Client: The target is a DUF3368 domain-containing protein from Verrucomicrobiaceae, possibly just one domain of it.

Target sequence: MIVVSDTTALTSLIKAEMEHILPGLFGEVRIPQAVADELLQFHPALPAWCLVEPVKQNPLLDALRIAVDAGEAEAIALAVDMSADFVLLDDKKGRRQAEALGLTCVALPALMVAAKRQGLIPSVAEAFSTLAAKGRYGVAEHTAFVLLRSVGEA

Starting minibinder: KKKKKKKKKLKKKQKKATKSYEKFSAGFDEILKKLSSSTDTVELYRKLFQLINAIIDVDEDIEEVDAQ

This is the structural model for those sequences.
């Protein structure tokens, strides 16, 4: 299983003290240099399970840099190059670009559902609250309602 | 004119959202049962994430139109 990540999911999870979810679900997570550089602006070190991968310069990367920010562009390009099973992306523009290229995106609300199913967290409702309070990540009200009902917490 | 166009765009997004909510309800429990009862596969996770992505996408689209 090959999983590539953008910055948002990693930073939000580390701030919320829930980053253990990622190795629990996926083992190692691959990140491009641009994402590594962004993370090191906020954190003193990368998690041991984050593997920095080289990003090949190519026309796809150039096109993506016009459409999305640098971290997203490199994450999508790396995911295509590695034939990643999943790419962790939360921004709408980034997700739409990745999906057009045949990638499967995973946003933080989806990660919380999977994490509860695997016993990595006790509650999706508590995870959403912690992401908002500590992780600077808000889940849309109706999205939270639908997901909480589906896991038996609403 | 602008207000009428916003209402039509919102109604179209809400109709798409209703279909996505129905698809989610029909598929979600079955996928979760399979995840707990067998060796988890990338394809089971892919189906789960795709169902959830459909909800996120339509809710974001509705919120975006409302904010205009």

Consultant: Every structure and outcome here is computed from models of the interface, not measured.

Client: What does R46K do to the binder?

Consultant: Predicted binding is essentially unchanged. Arg46, in the binder's second helix, forms a salt bridge with target Asp85, hydrogen bonds to its backbone and to Thr104, and rests against Phe86. Lysine still touches these residues without the polar bonds, so those seem dispensable here. The starting design remains the current lead.

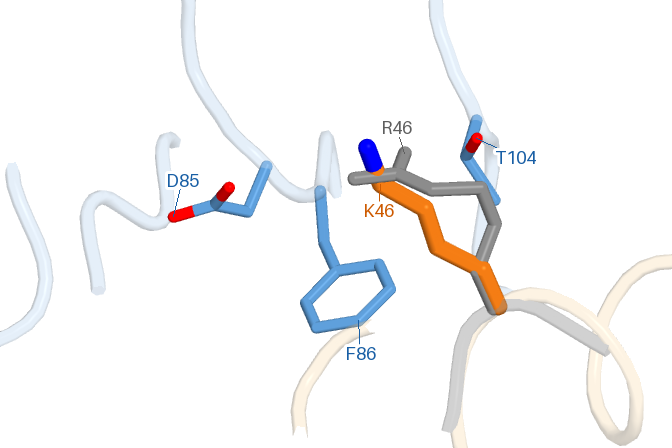
R46K beside target Asp85, Phe86 and Thr104, with the old side chain gray, the new one orange and target residues blue. The close-ups each come from a single predicted structure, whose polar contacts are dashed; the text counts only contacts that most of the models share.

Client: How about F28Y with E60W?

Consultant: This mutant is a poorer predicted binder. In the first helix, Phe28 contacts target Val113, Ser150 and Val151, whereas tyrosine keeps only Ser150. In the second, tryptophan replaces Glu60's salt bridge to target Arg95 with packing. Either loss could be responsible.

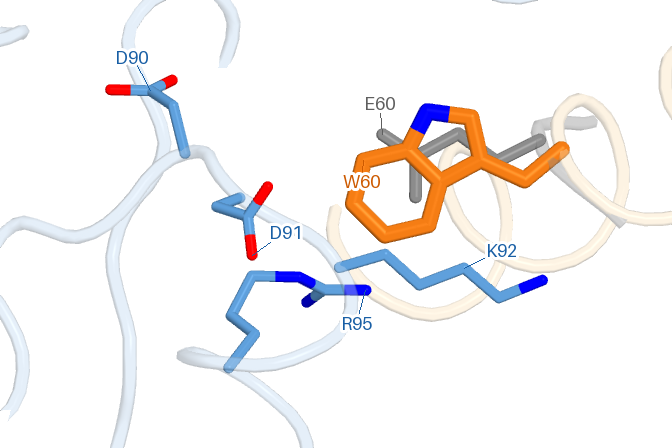
E60W with target Asp90, Asp91, Lys92 and Arg95.

Client: And Q14R together with S36D?

Consultant: Predicted binding is improved, and this becomes the current lead. In the loop between the binder's helices, Asp36 turns serine's hydrogen bond with target Arg117 into a salt bridge. Neither glutamine nor arginine at binder position 14 touches the target consistently. The charge pairing is a plausible explanation, but the substitutions can't be credited separately.

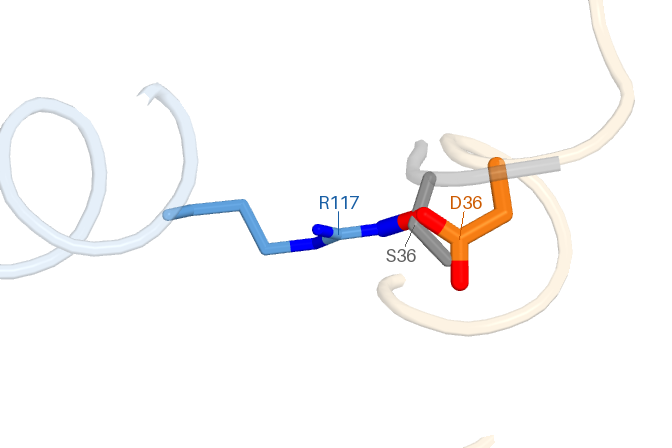
S36D with target Arg117.

Client: What happens with Y21F?

Consultant: It is expected to reduce affinity. Tyr21, in the binder's first helix, lies against target His142 and hydrogen bonds to it. Phenylalanine lacks the hydroxyl and contacts target Val146 instead, which suggests the hydroxyl helps hold the ring at the histidine.

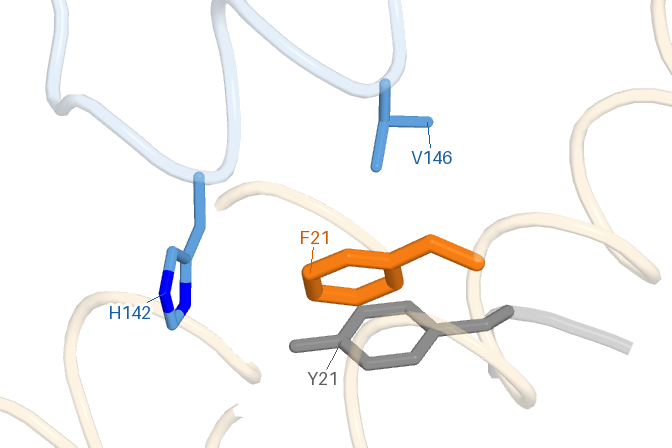
Y21F with target His142 and Val146.

Client: What about D59N plus E63L?

Consultant: Predicted binding stays about level, so the current lead stands. Asp59, in the binder's second helix, hydrogen bonds to target His142 and to both the side chain and backbone of Thr143. Asparagine retains only the Thr143 side-chain bond, and Leu63 merely grazes target Ala140, which Glu63 rested against. These contacts don't explain the lack of a penalty.

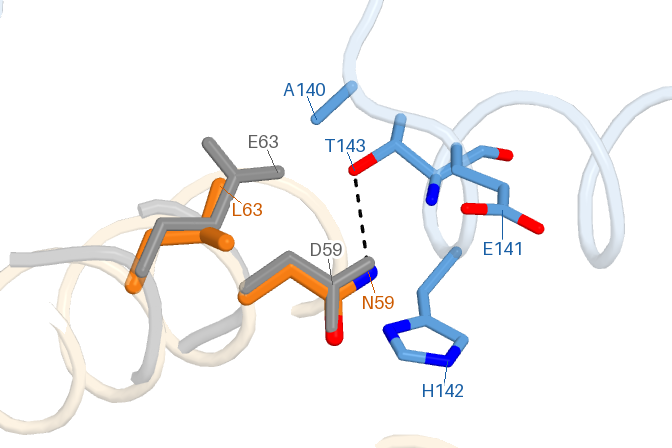
D59N and E63L with target Ala140, Glu141, His142 and Thr143.

Client: What does D61E do?

Consultant: It is expected to enhance affinity, and becomes the current lead, alongside Q14R and S36D. Binder Asp61 forms salt bridges with target Lys92 and Arg96, while the longer glutamate keeps only Arg96. That hardly explains a gain, but the first helix also resettles: binder Arg14 reaches target His142, Thr18 meets target Val146, and Tyr21 leaves His142 for Val146. The benefit may come from that arrangement.

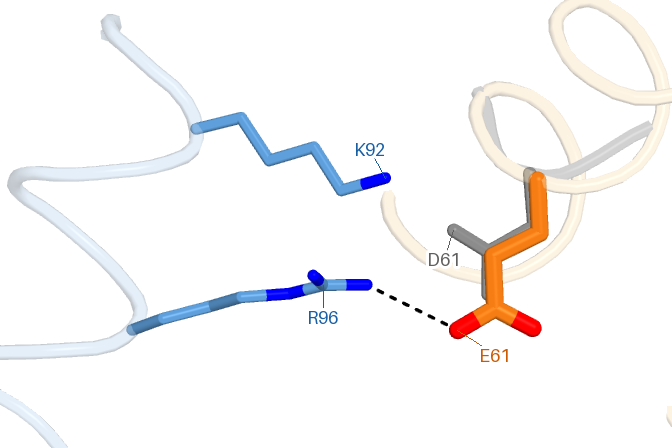
D61E with target Lys92 and Arg96.

Client: And D59N alone, on this lead?

Consultant: Predicted binding is sharply reduced. Asparagine again loses the hydrogen bonds to target His142 and the Thr143 backbone, and binder Arg14 and Thr18 lose their new contacts. A carboxylate is the stronger hydrogen-bond acceptor, which may matter in this arrangement. The earlier, tolerated mutant had Asp61 and Leu63, so the cost appears to depend on context.

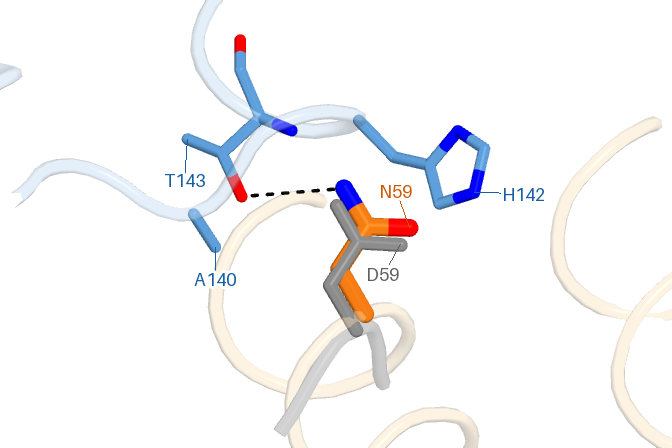
D59N with target Ala140, His142 and Thr143.

Client: How does T18S fare?

Consultant: It is a much poorer predicted binder. Binder Thr18 leans on target Val146, while serine, a methyl group smaller, makes no lasting contact. Binder Arg14 leaves target His142 and Tyr21 returns there. That methyl may help seat the first helix.

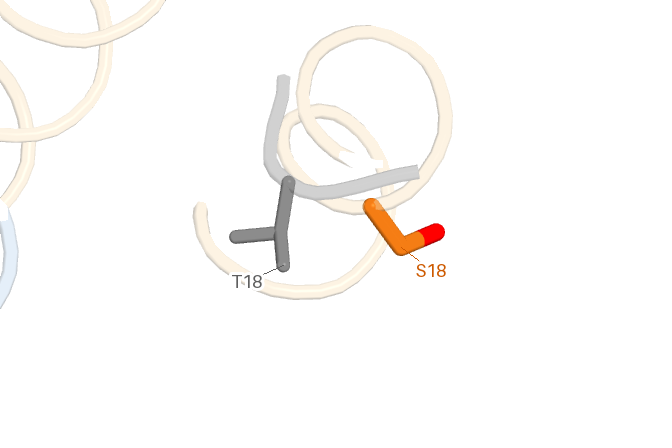
T18S, with the old binder overlaid on the new pose and no target residue near enough to draw.

Client: What does Y21F do on the current lead?

Consultant: Predicted binding is about the same, and the substitution isn't carried forward. Binder Tyr21 now lies across target Val146, Leu147 and Ser150, hydrogen bonding to the serine. Phenylalanine preserves all the packing. The ring seems sufficient on this largely hydrophobic patch, unlike at His142 earlier.

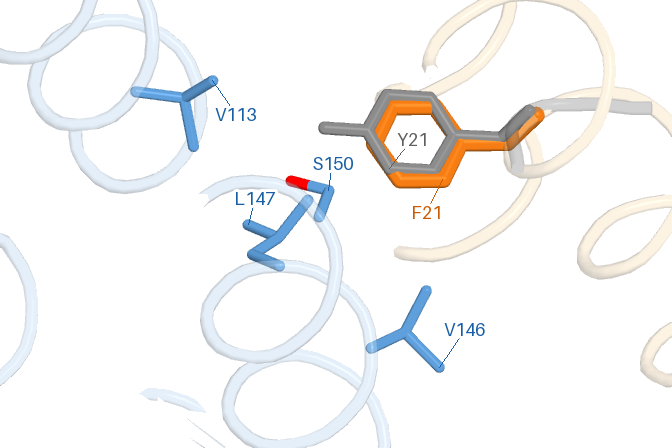
Y21F with target Val113, Val146, Leu147 and Ser150.

Client: And D57N?

Consultant: Expected affinity falls steeply. Binder Asp57, in the second helix, pairs with target Arg95 but sits near the similarly charged Glu99. Asparagine removes that repulsion and hydrogen bonds to both, yet gives up the salt bridge, which is apparently worth more. The binder's Arg14 and Thr18 contacts also disappear.

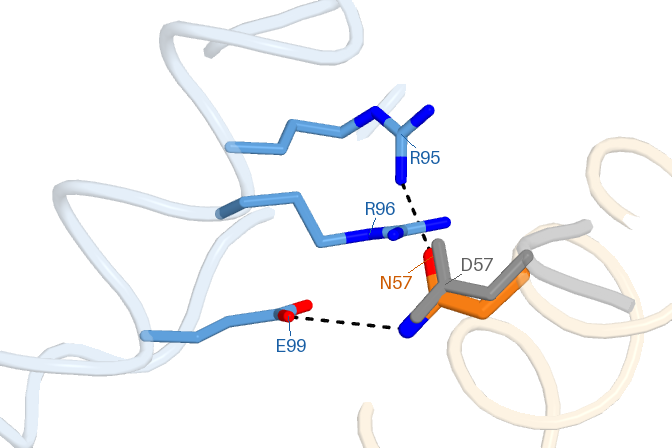
D57N with target Arg95, Arg96 and Glu99.

Client: What about E60W by itself?

Consultant: Predicted binding is greatly reduced. Tryptophan spreads over target Asp91, Lys92, Arg95 and Arg96, but sacrifices Glu60's salt bridge to Arg95, and binder Arg14 and Thr18 disengage. Both mutants carrying it suggest that this mostly basic patch prefers an opposite charge to aromatic bulk.

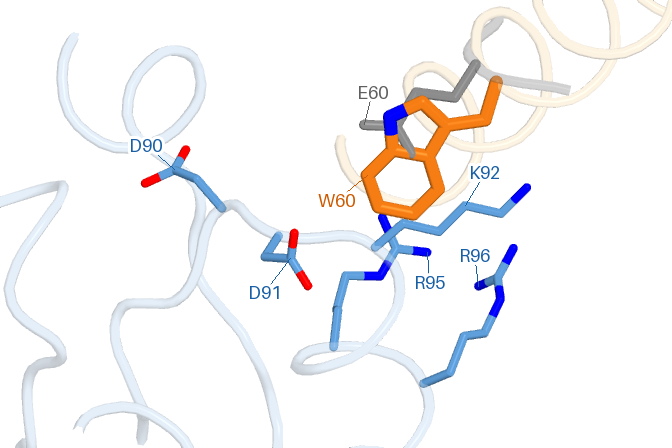
E60W with target Asp90, Asp91, Lys92, Arg95 and Arg96.

Client: How about I55L?

Consultant: This is a far poorer predicted binder. Ile55, in the binder's second helix, only brushes target His142, Thr143 and Val146. Leucine sits more fully against Thr143, Val146 and Leu147, while binder Thr18 loses Val146, Tyr21 loses Leu147 and Arg14 loses His142. Leucine may compete with the first helix for that surface.

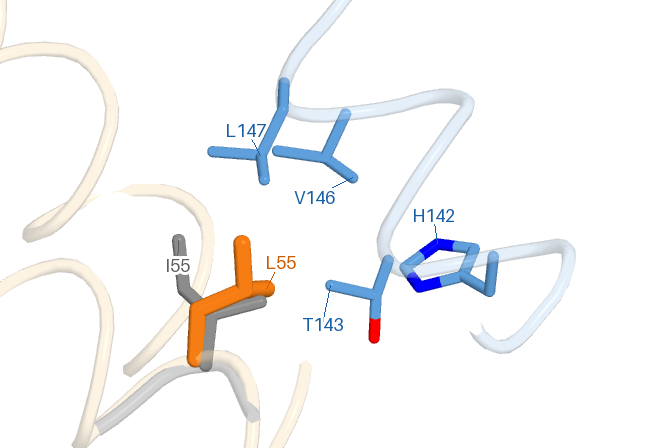
I55L with target His142, Thr143, Val146 and Leu147.

Client: And I55L combined with D59N?

Consultant: The pair is expected to reduce affinity markedly, as each does alone on this lead. Leu55 again occupies target Val146 and Leu147, Asn59 lacks the bonds to target His142 and the Thr143 backbone, and the same first-helix contacts go.

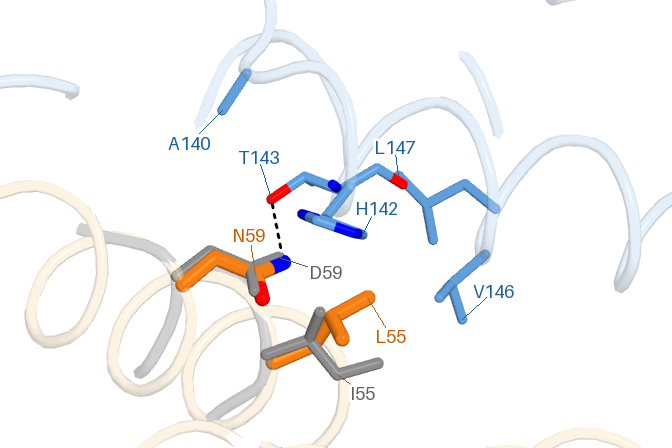
D59N and I55L with target Ala140, His142, Thr143, Val146 and Leu147.

Client: What about R46K with I55L?

Consultant: Predicted binding drops substantially. Lys46 touches target Phe86 and Thr104 but loses Asp85 and arginine's polar bonds, while Leu55 presses on target Thr143, Val146 and Leu147. I55L alone incurs a large loss, so this says little about lysine.

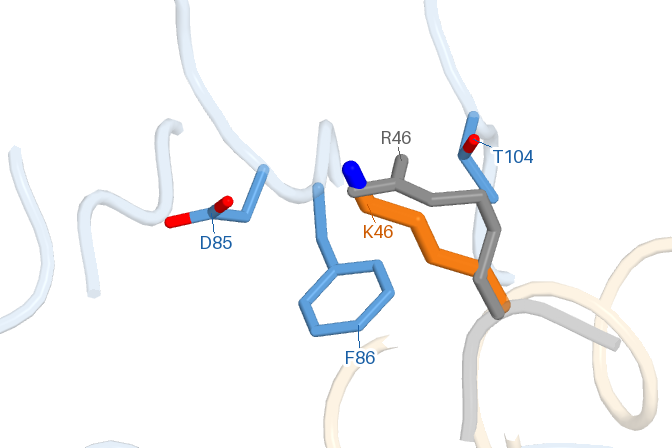
R46K with target Asp85, Phe86 and Thr104.

Client: What does S37A do?

Consultant: Predicted binding is reduced. Neither serine nor alanine at this binder loop position makes a persistent target contact, so local contacts offer no explanation. Binder Arg14 and Thr18 lose theirs again, possibly through an indirect effect on helix placement.

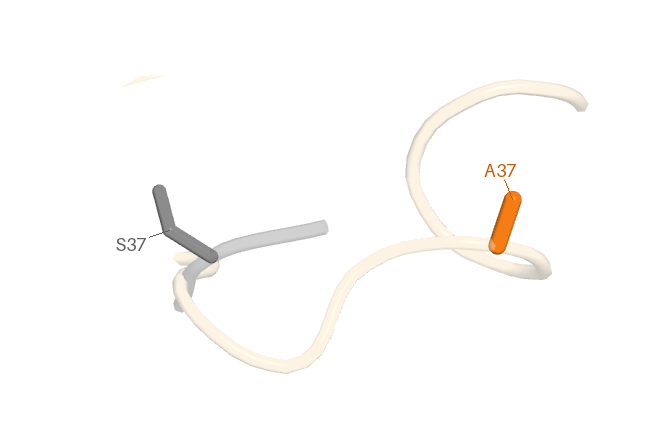
S37A, with the old binder overlaid on the new pose and no target residue within drawing range.

Client: And Y21F together with D59N?

Consultant: The result is a considerably poorer predicted binder. Phe21 keeps only target Val146, Asn59 loses the same hydrogen bonds as before, and binder Ile56 leaves target Pro109. The single substitutions on this lead point to D59N as the likelier cause.

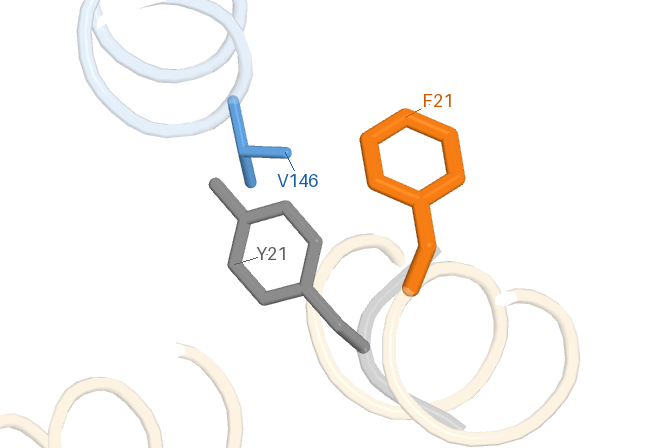
Y21F with target Val146, the old binder overlaid on the new pose.

Client: How does D59T fare?

Consultant: It is expected to reduce affinity greatly. Threonine touches target His142 and hydrogen bonds to the Thr143 side chain but, like asparagine, misses aspartate's bonds to His142 and the Thr143 backbone. On this lead, a neutral polar group seems an inadequate replacement for the carboxylate.

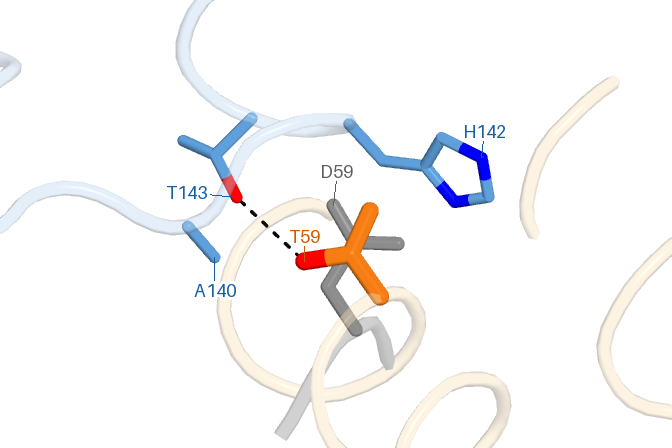
D59T with target Ala140, His142 and Thr143.

Client: What about S25A plus Y45L?

Consultant: Predicted binding is much reduced. Ala25, in the binder's first helix, loses serine's hydrogen bond to target Arg117. In the second, Tyr45 lies against target Ala114 and Gln118 and hydrogen bonds to the latter, whereas leucine touches Phe86 instead. Both substitutions remove a hydroxyl, and their effects can't be separated.

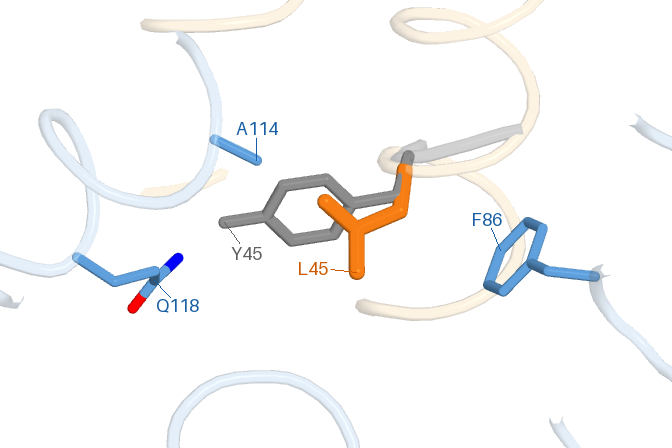
Y45L with target Phe86, Ala114 and Gln118.

Client: And R46Y?

Consultant: Expected affinity is far lower. Tyrosine still contacts target Asp85, Phe86 and Thr104 and hydrogen bonds to Asp85, but the salt bridge and the Thr104 bond go, and the binder shifts position. Lysine lost those bonds without penalty in the starting design, so the rigid ring or the missing positive charge may be the problem, though the backgrounds differ.

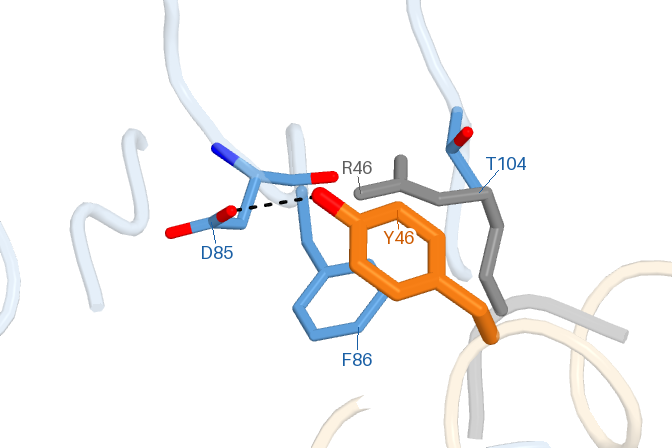
R46Y with target Asp85, Phe86 and Thr104.

Client: Which design comes out best overall?

Consultant: The one carrying Q14R, S36D and D61E. It is a far better predicted binder than the start, with a confidently modelled interface.

Its sequence: KKKKKKKKKLKKKRKKATKSYEKFSAGFDEILKKLDSSTDTVELYRKLFQLINAIIDVDEEIEEVDAQ

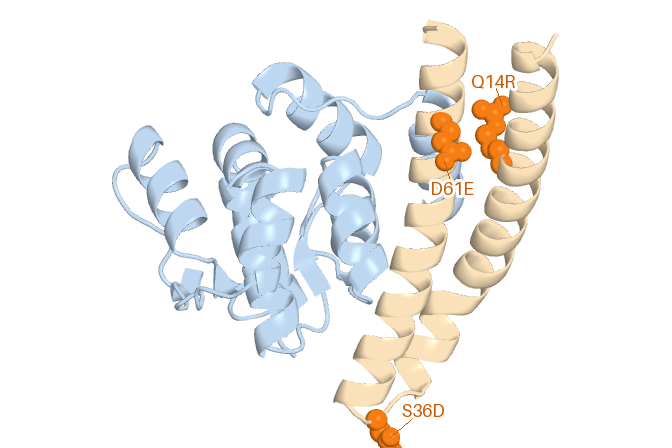
The final complex, with the target pale blue, the binder pale orange and side chains that differ from the start as orange spheres.

Client: So what does this target want from a binder?

Consultant: The predictions favor a hydrophobic center bordered by matched polar groups. Binder Val42, Phe49, Ile52 and Ile56 cover a target surface including Phe86, Val106, Pro109, Ala110 and Val113, although no mutant tests them.

Acidic side chains are favored at binder positions 57, 60, 61 and 64, facing target Lys92, Arg95 and Arg96, with glutamate preferred at 61. Binder Asp59 suits target His142 and Thr143. Binder position 46 appears to want a flexible, basic side chain near target Asp85, and Tyr45 supplies a hydrogen bond to target Gln118.

On the first helix, the models favor Thr18 and an aromatic ring at 21 against target Val146, with Arg14 at target His142. Most unfavorable mutants of the final design lose the Arg14 and Thr18 contacts, so that arrangement looks delicate. Target Arg117 is met by binder Ser25, Phe28 and Asp29, rather than by Asp36 as earlier.

In this design, the predictions argue against neutralizing binder positions 57 or 59, and against tryptophan at 60, tyrosine at 46, leucine at 55, serine at 18 or alanine at 37. Extra local contact does not help when it comes at the expense of a charge pair or the seating of the neighboring helix.